Engineer: This site on the RlpA-like protein double-psi beta-barrel domain-containing protein from Agaricomycetes mixes oily and aromatic side chains with polar groups across helix, strand and loop. How does a nanobody cover the greasy parts without burying polar atoms unpaired?

The target sequence is: MSSHFSHFTLQLIVPLAGLGACGIVNKDTDYIAAVSHLLFDNYPGYKGGNPNNNPMCGRKVTATYKGKSVTVALTDRCEGCAVTDLDFSPSAFNQLADFALGRLSGVTWVWN

The starting nanobody is: EVQLVESGGGLVQAGGSLRLSCVASGITLSGNPLAWYRQPPGNERDWVATIMDDMNFYADSVKGRFTVSRDNAKNTLYLQMNSLEPEDTATYYCWDDFNQIWGQGTLVTVSS

In silico complex, binder last:
Amino acid sequence: MSSHFSHFTLQLIVPLAGLGACGIVNKDTDYIAAVSHLLFDNYPGYKGGNPNNNPMCGRKVTATYKGKSVTVALTDRCEGCAVTDLDFSPSAFNQLADFALGRLSGVTWVWN
Amino acid sequence: EVQLVESGGGLVQAGGSLRLSCVASGITLSGNPLAWYRQPPGNERDWVATIMDDMNFYADSVKGRFTVSRDNAKNTLYLQMNSLEPEDTATYYCWDDFNQIWGQGTLVTVSS
């Protein structure tokens, strides 16, 4: 194990705007996030095929960072994310920290 | 002092079963996202399974054969591995995502 190995929650804002994996048109002002492809593709009850049919779609999670929280709906799939990363919309990100930071480490989140 | 200690690894014939344990000391696992990873000889560490709340997620390569679980009273994470294949040979690590801590690893060798 390298001493440089680290795990962190990636939030990078590749705009979520537009049609997401859940078949919903996402807007930057919506409180939404993408979840990693590892959790999306392996979500209990999802049988593959049309990603719009994933039971994850629309499910709420609450994320917390340094005492601030935001509740978001999961509407998209993030190919580049680590297992527990969330990729927030700009409006949701700003509830946790200044959007200019671009990436937060130490975000925790729970399924609602 | 905080540590995760895996046990239960060993040599097993293909088709066999093993149960891995990961006992935490100095921290409480309850409520934390927890995972198993494995590192095959000469390769990078691969995700195997994650438990978050009551949801369990599995990599495609282990789905249907491995079961992740936790016992909060014993502060222990488990991995039940059935129908083992030579490709499952690896050092298995537990991971506490909340505390960002790896265990020391336990070696599993599956002979053909």

Analyst: Every structure and binding effect here is computed, with none measured in a laboratory. Numbering runs sequentially along each chain, with no antibody scheme.

In the starting model, the binder's CDR2 residues M52, M55 and F57 gather around target W111. Between them they also cover target W109, L39, Y43 and P44. From the framework, W47 rests on target L38 and V83, and K63 hydrogen-bonds to target N42. In CDR3, D97 hydrogen-bonds to target T84, and F98 lies against target T108.

Engineer: How does M52Q in the binder affect affinity?

Analyst: Predicted affinity falls sharply. Methionine at this CDR2 position lies against target W109 and W111, two strand tryptophans, whereas the mutant has no reliable docked pose. Glutamine has a similar reach, but its polar amide probably suits those rings less well than a thioether does. The starting nanobody remains the working design.

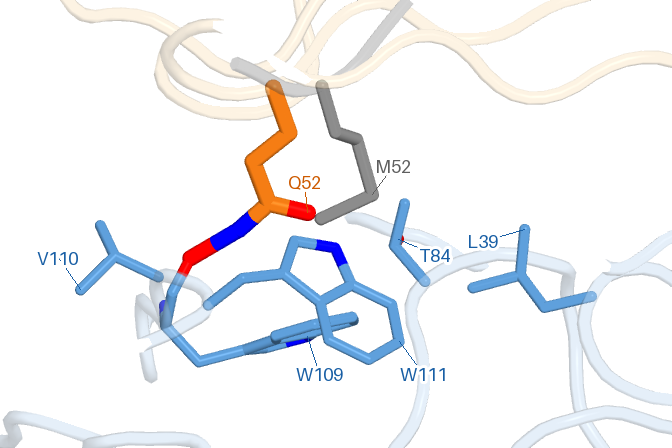
M52Q is shown near target W109 and W111, with the old side chain gray, the new one orange and target residues blue. Throughout, dashed lines are the polar contacts of just the one model drawn; only those that persist from model to model count as bonds in the text.

Engineer: How would T50H change engagement with the target?

Analyst: Modelled engagement is about the same. In CDR2, threonine only grazes target V83, while histidine settles against it and the pose shifts. Binder M55 gains target L39 but loses W111, and binder F57 trades target Y43 and P44 for L38 and V83. The gains and losses may cancel, and the edit is not kept.

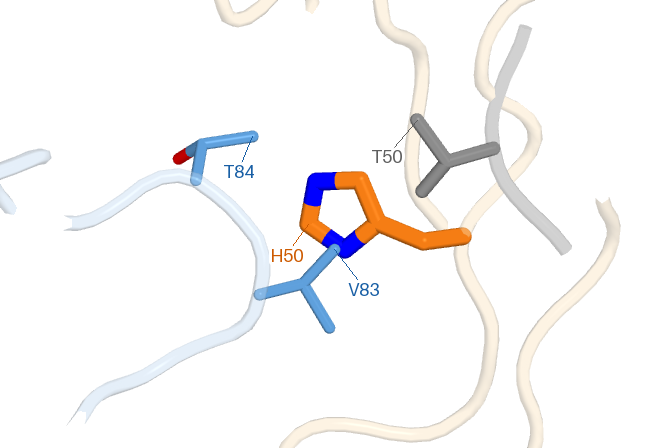
T50H is shown with target V83 and T84.

Engineer: Is the D53Q mutant better, worse or a tie?

Analyst: Far better, by prediction. The aspartate in CDR2 hardly reaches target V110 and W111. Glutamine sits against both and hydrogen-bonds to the backbone of W111. Its extra methylene plausibly supplies the reach, and its neutral amide can pair with a strand backbone without bringing a charge against nonpolar side chains. This becomes the working design.

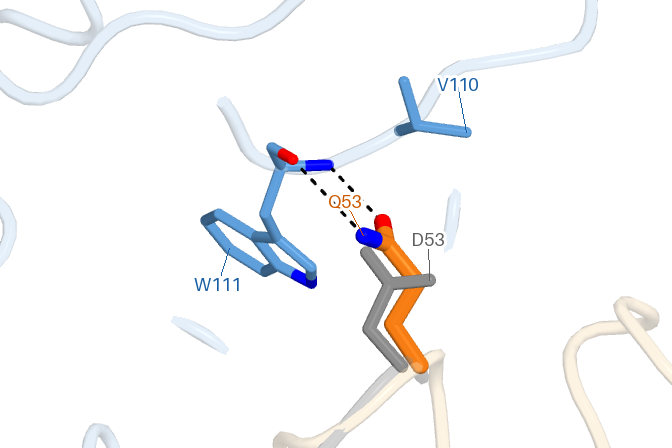
D53Q is shown with target V110 and W111.

Engineer: What does M52I do to binding?

Analyst: It greatly weakens predicted binding. Methionine's contacts with target W109 and W111 give way to a complex that cannot be placed with confidence. Isoleucine is nonpolar, but shorter and branched near the backbone. Taken with glutamine, this suggests the position needs both an oily surface and a long, flexible shape. M52 stays.

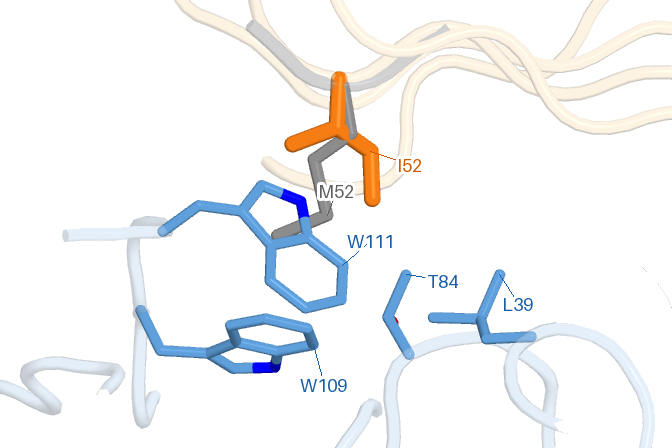
The M52I mutant is laid onto the earlier design's pose, beside target W109 and W111.

Engineer: Briefly, how does I101N change binding?

Analyst: It erodes computed binding severely. Neither isoleucine nor asparagine at this CDR3 position keeps a consistent contact with the target, so the contacts do not explain the loss. Isoleucine might support the loop's own shape, but that is conjecture. The working design keeps it.

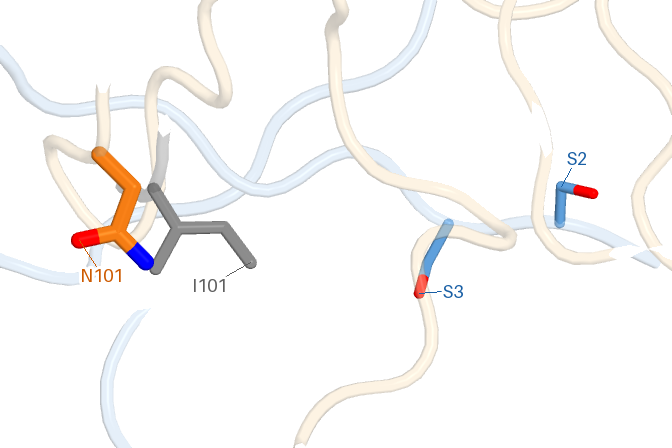
I101N is shown with target S2 and S3.

Engineer: What is the effect of M55F on affinity?

Analyst: Affinity is predicted to drop a long way. This CDR2 methionine fits against target Y43, P44 and W111, and with phenylalanine no dependable pose emerges. Another ring might seem a natural partner for those residues, but it is broad and rigid, and may not fit where a methionine can bend. The edit is dropped.

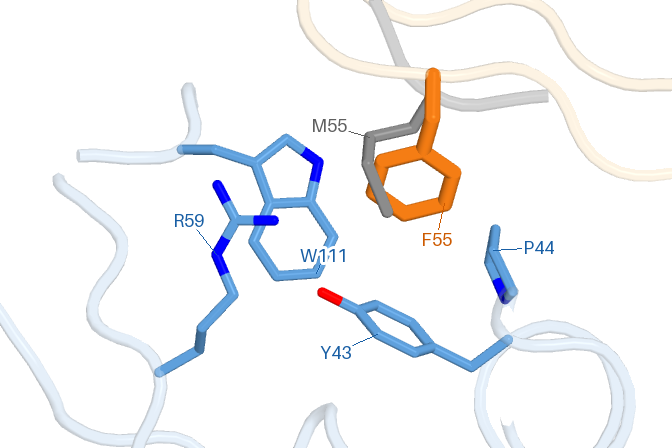
M55F is shown with target Y43, P44, R59 and W111.

Engineer: Does Q100S alter engagement?

Analyst: It leaves predicted engagement essentially unchanged. In CDR3, glutamine touches target F5 and S6 and hydrogen-bonds to the S6 backbone, while the shorter serine holds no lasting contact. Since losing them costs nothing evident, these contacts near the target's N-terminus probably contribute little. Q100 stays in the working design.

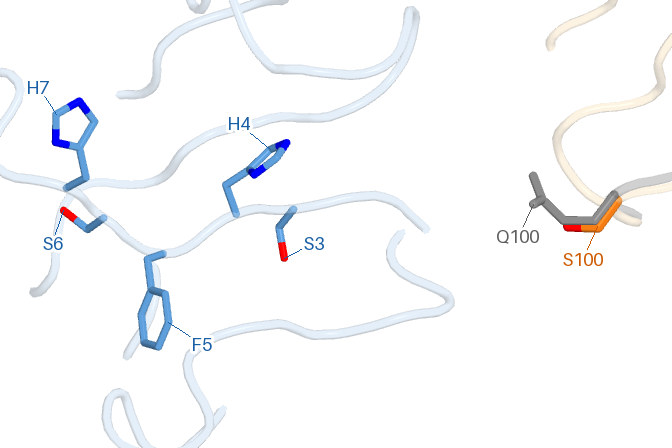
Q100S is shown with target residues S3 through H7.

Engineer: How would you rate F57Y?

Analyst: Much worse in the prediction. The CDR2 phenylalanine nestles among target L39, Y43, P44 and W111, bridging helix, loop and strand. The tyrosine mutant yields no trustworthy pose. Its only addition is a hydroxyl, which may crowd this largely nonpolar patch or find no partner there. F57 is retained.

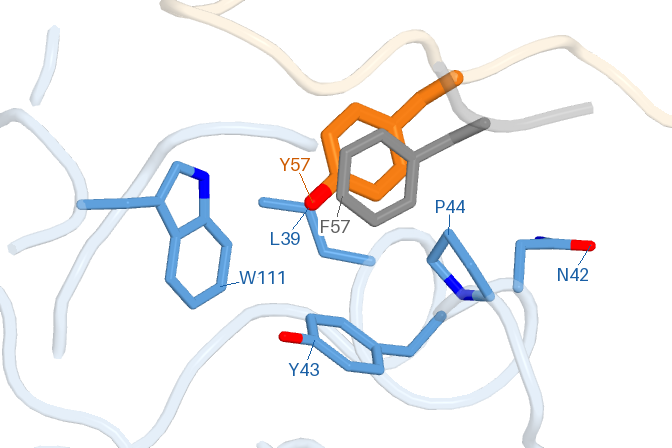
F57Y is shown with target L39, N42, Y43, P44 and W111.

Engineer: What happens to binding with F98I?

Analyst: Predicted binding strengthens. Both side chains at this CDR3 position rest on target T108, so the contacts alone do not account for the gain. A compact, branched group may fit the small threonine more comfortably than a broad ring does. The working design now carries D53Q and F98I.

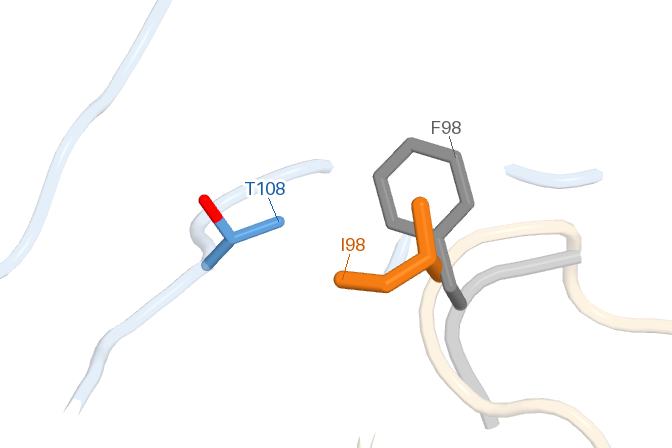
F98I is shown with target T108.

Engineer: What does Q53I do?

Analyst: It badly erodes modelled binding. Glutamine lies along target V110 and W111 and bonds to the W111 backbone, while isoleucine leaves the pose unresolved. Its side chain is oily enough for those neighbours but cannot hydrogen-bond. Together with the aspartate result, that points to a need for reach and a neutral polar tip. Q53 stays.

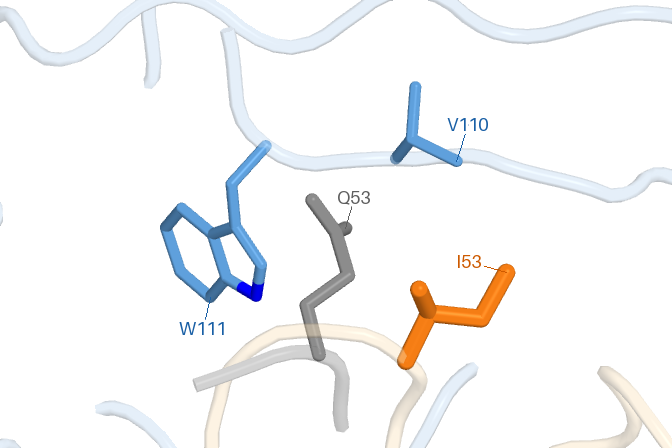
Q53I is shown with target V110 and W111.

Engineer: How does affinity respond to F57W?

Analyst: Expected affinity decreases steeply. In the current working design, phenylalanine touches target L39, N42, Y43, P44 and W111. Tryptophan keeps them all and adds a hydrogen bond to the L39 backbone, so the contacts do not explain the decline. The larger ring may strain the fit by more than that bond repays. It is not adopted.

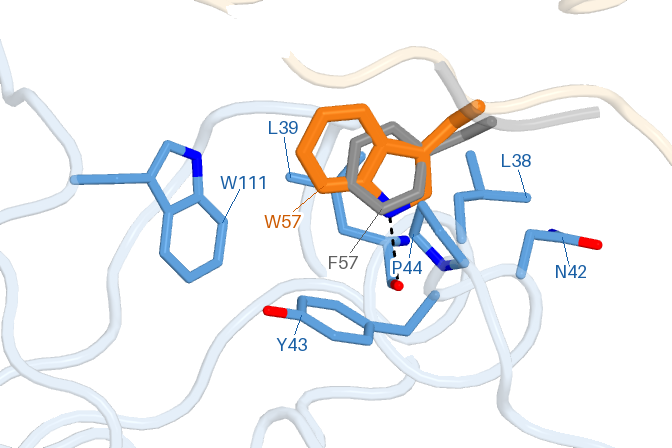
F57W is shown with target L38, L39, N42, Y43, P44 and W111.

Engineer: How would F57Y change engagement now that F98I is present?

Analyst: It again weakens predicted engagement greatly. Phenylalanine's seat among target L39, N42, Y43, P44 and W111 is replaced by an uncertain pose. The CDR3 edit evidently does nothing to make the hydroxyl acceptable, and the working design is unchanged.

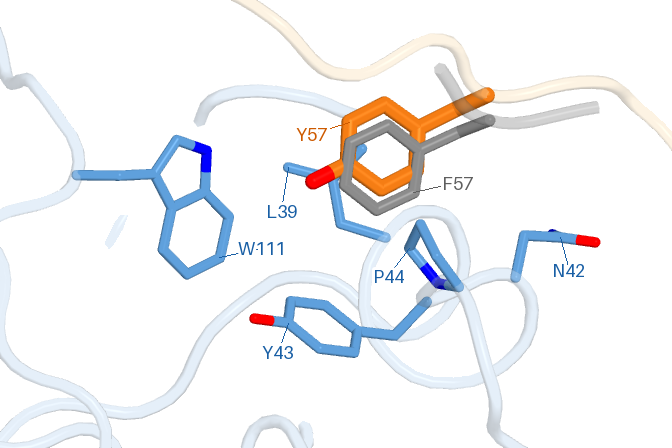
F57Y is shown on the F98I background with target L39, N42, Y43, P44 and W111.

Engineer: Is F57M better, worse or level?

Analyst: Far worse, as computed. Where phenylalanine spans that same target patch, from L39 to W111, methionine gives no credible docking. It is nonpolar and adaptable, but lacks the flat face. With tyrosine and tryptophan also losing, the likely requirement is a plain aromatic ring of just this size, so F57 stays.

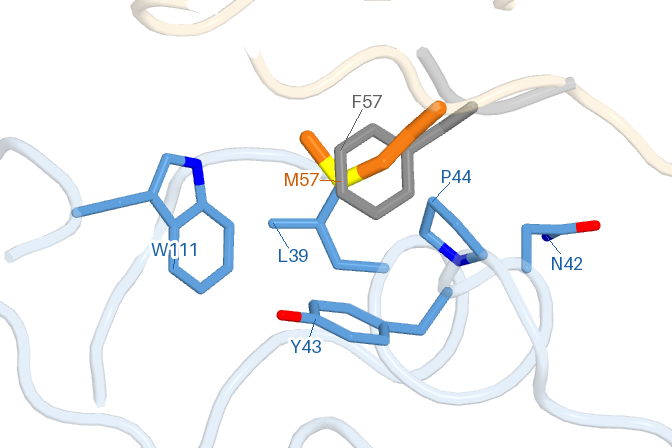
F57M is shown with target L39, N42, Y43, P44 and W111.

Engineer: What does M55K do to binding?

Analyst: It weakens binding considerably in the model. Methionine's hold on target Y43, P44 and W111 gives way to no well-defined pose. Lysine is also long and flexible, but brings a positive charge to a nonpolar patch, with target R59 nearby. Considering phenylalanine too, the position seems to need a side chain that is both pliable and uncharged. M55 is kept.

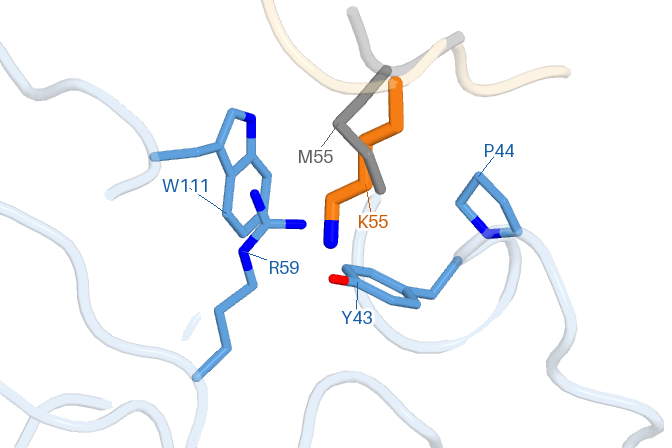
The M55K mutant is laid onto the earlier design's pose, beside target Y43, P44, R59 and W111.

Engineer: Put briefly, how does A59M change binding?

Analyst: It boosts predicted binding. The binder's CDR2 alanine has no regular contact, and the longer methionine just brushes target N42. Elsewhere, binder Y37 in the framework and W95 in CDR3 gain contact with target M1. Methionine may fill space at the interface's edge, though so light a touch leaves the cause uncertain. A59M joins D53Q and F98I in the working design.

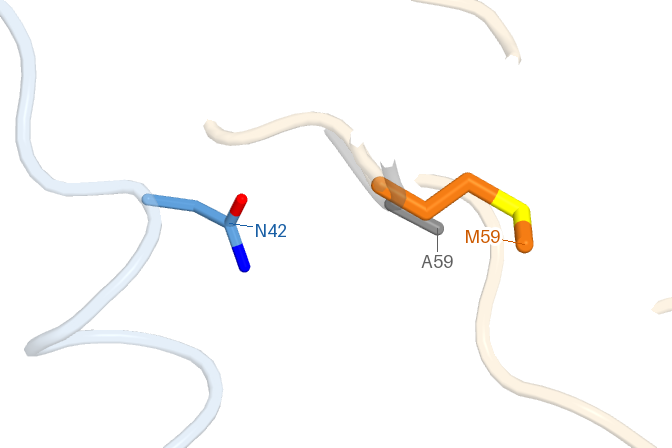
A59M is shown with target N42.

Engineer: With M59 in the binder, what effect does F57W have on affinity?

Analyst: Predicted affinity again decreases greatly. Tryptophan retains phenylalanine's contacts with target L39, Y43, P44 and W111, adds N42, and bonds to the L39 backbone. Binder Y37 and W95 lose target M1, but the earlier tryptophan mutant suffered without that loss. Poor fit of the larger ring remains a plausible common cause, and F57 stays.

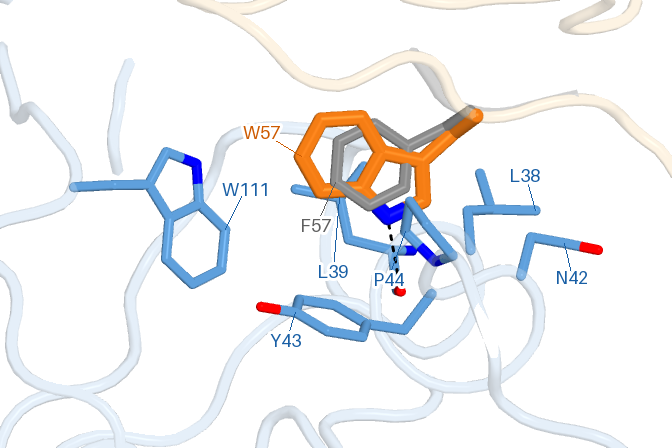
F57W is shown on the A59M background with target L38, L39, N42, Y43, P44 and W111.

Engineer: How would N56S change engagement?

Analyst: Computed engagement holds about steady. Asparagine and serine at this CDR2 position both merely skim target P44. Binder Y37 and W95 lose target M1 here too, at no clear cost, which suggests those contacts are dispensable and a doubtful explanation for the A59M gain. The edit is not carried forward.

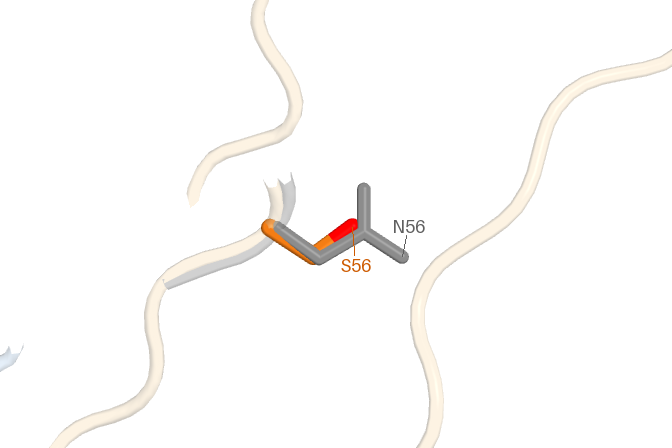
N56S is shown with no target residue close enough to be drawn.

Engineer: Which design comes out best overall?

Analyst: The one with D53Q, A59M and F98I. It is predicted to bind far better than the start, with a confidently modelled interface.

Its sequence is: EVQLVESGGGLVQAGGSLRLSCVASGITLSGNPLAWYRQPPGNERDWVATIMQDMNFYMDSVKGRFTVSRDNAKNTLYLQMNSLEPEDTATYYCWDDINQIWGQGTLVTVSS

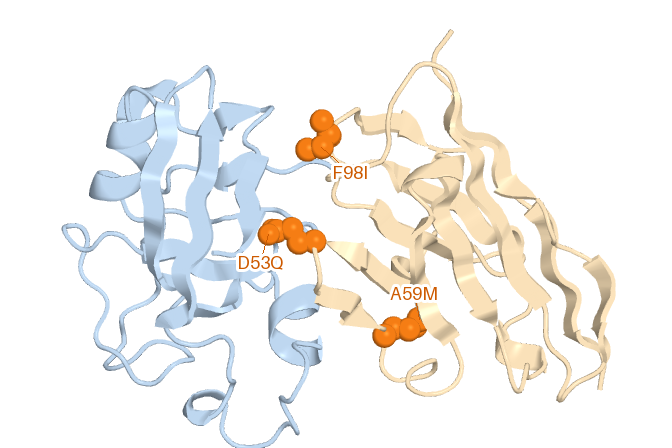
The whole final complex is shown with the target pale blue, the binder pale orange and the side chains that differ from the start as orange spheres.

Engineer: So what does this target want from a binder?

Analyst: The predictions favor a closely fitted CDR2 around target W111. That means flexible, nonpolar methionines at binder positions 52 and 55, phenylalanine at 57, and glutamine at 53 to reach the target's strand backbone. They also favor isoleucine at binder 98 against target T108 and, for less clear reasons, methionine at 59 and isoleucine at 101. Binder W47, K63 and D97 keep their contacts with target L38 and V83, N42, and T84 respectively, though no mutant tests them.

Binder positions 50, 56 and 100 tolerate the edits tried, and contacts with the target's N-terminal tail vary too much to rely on. The models argue against a polar or branched residue at binder 52, a rigid ring or positive charge at 55, a short acid or purely oily group at 53, and enlarging or removing the ring at 57, even when a larger ring adds a hydrogen bond.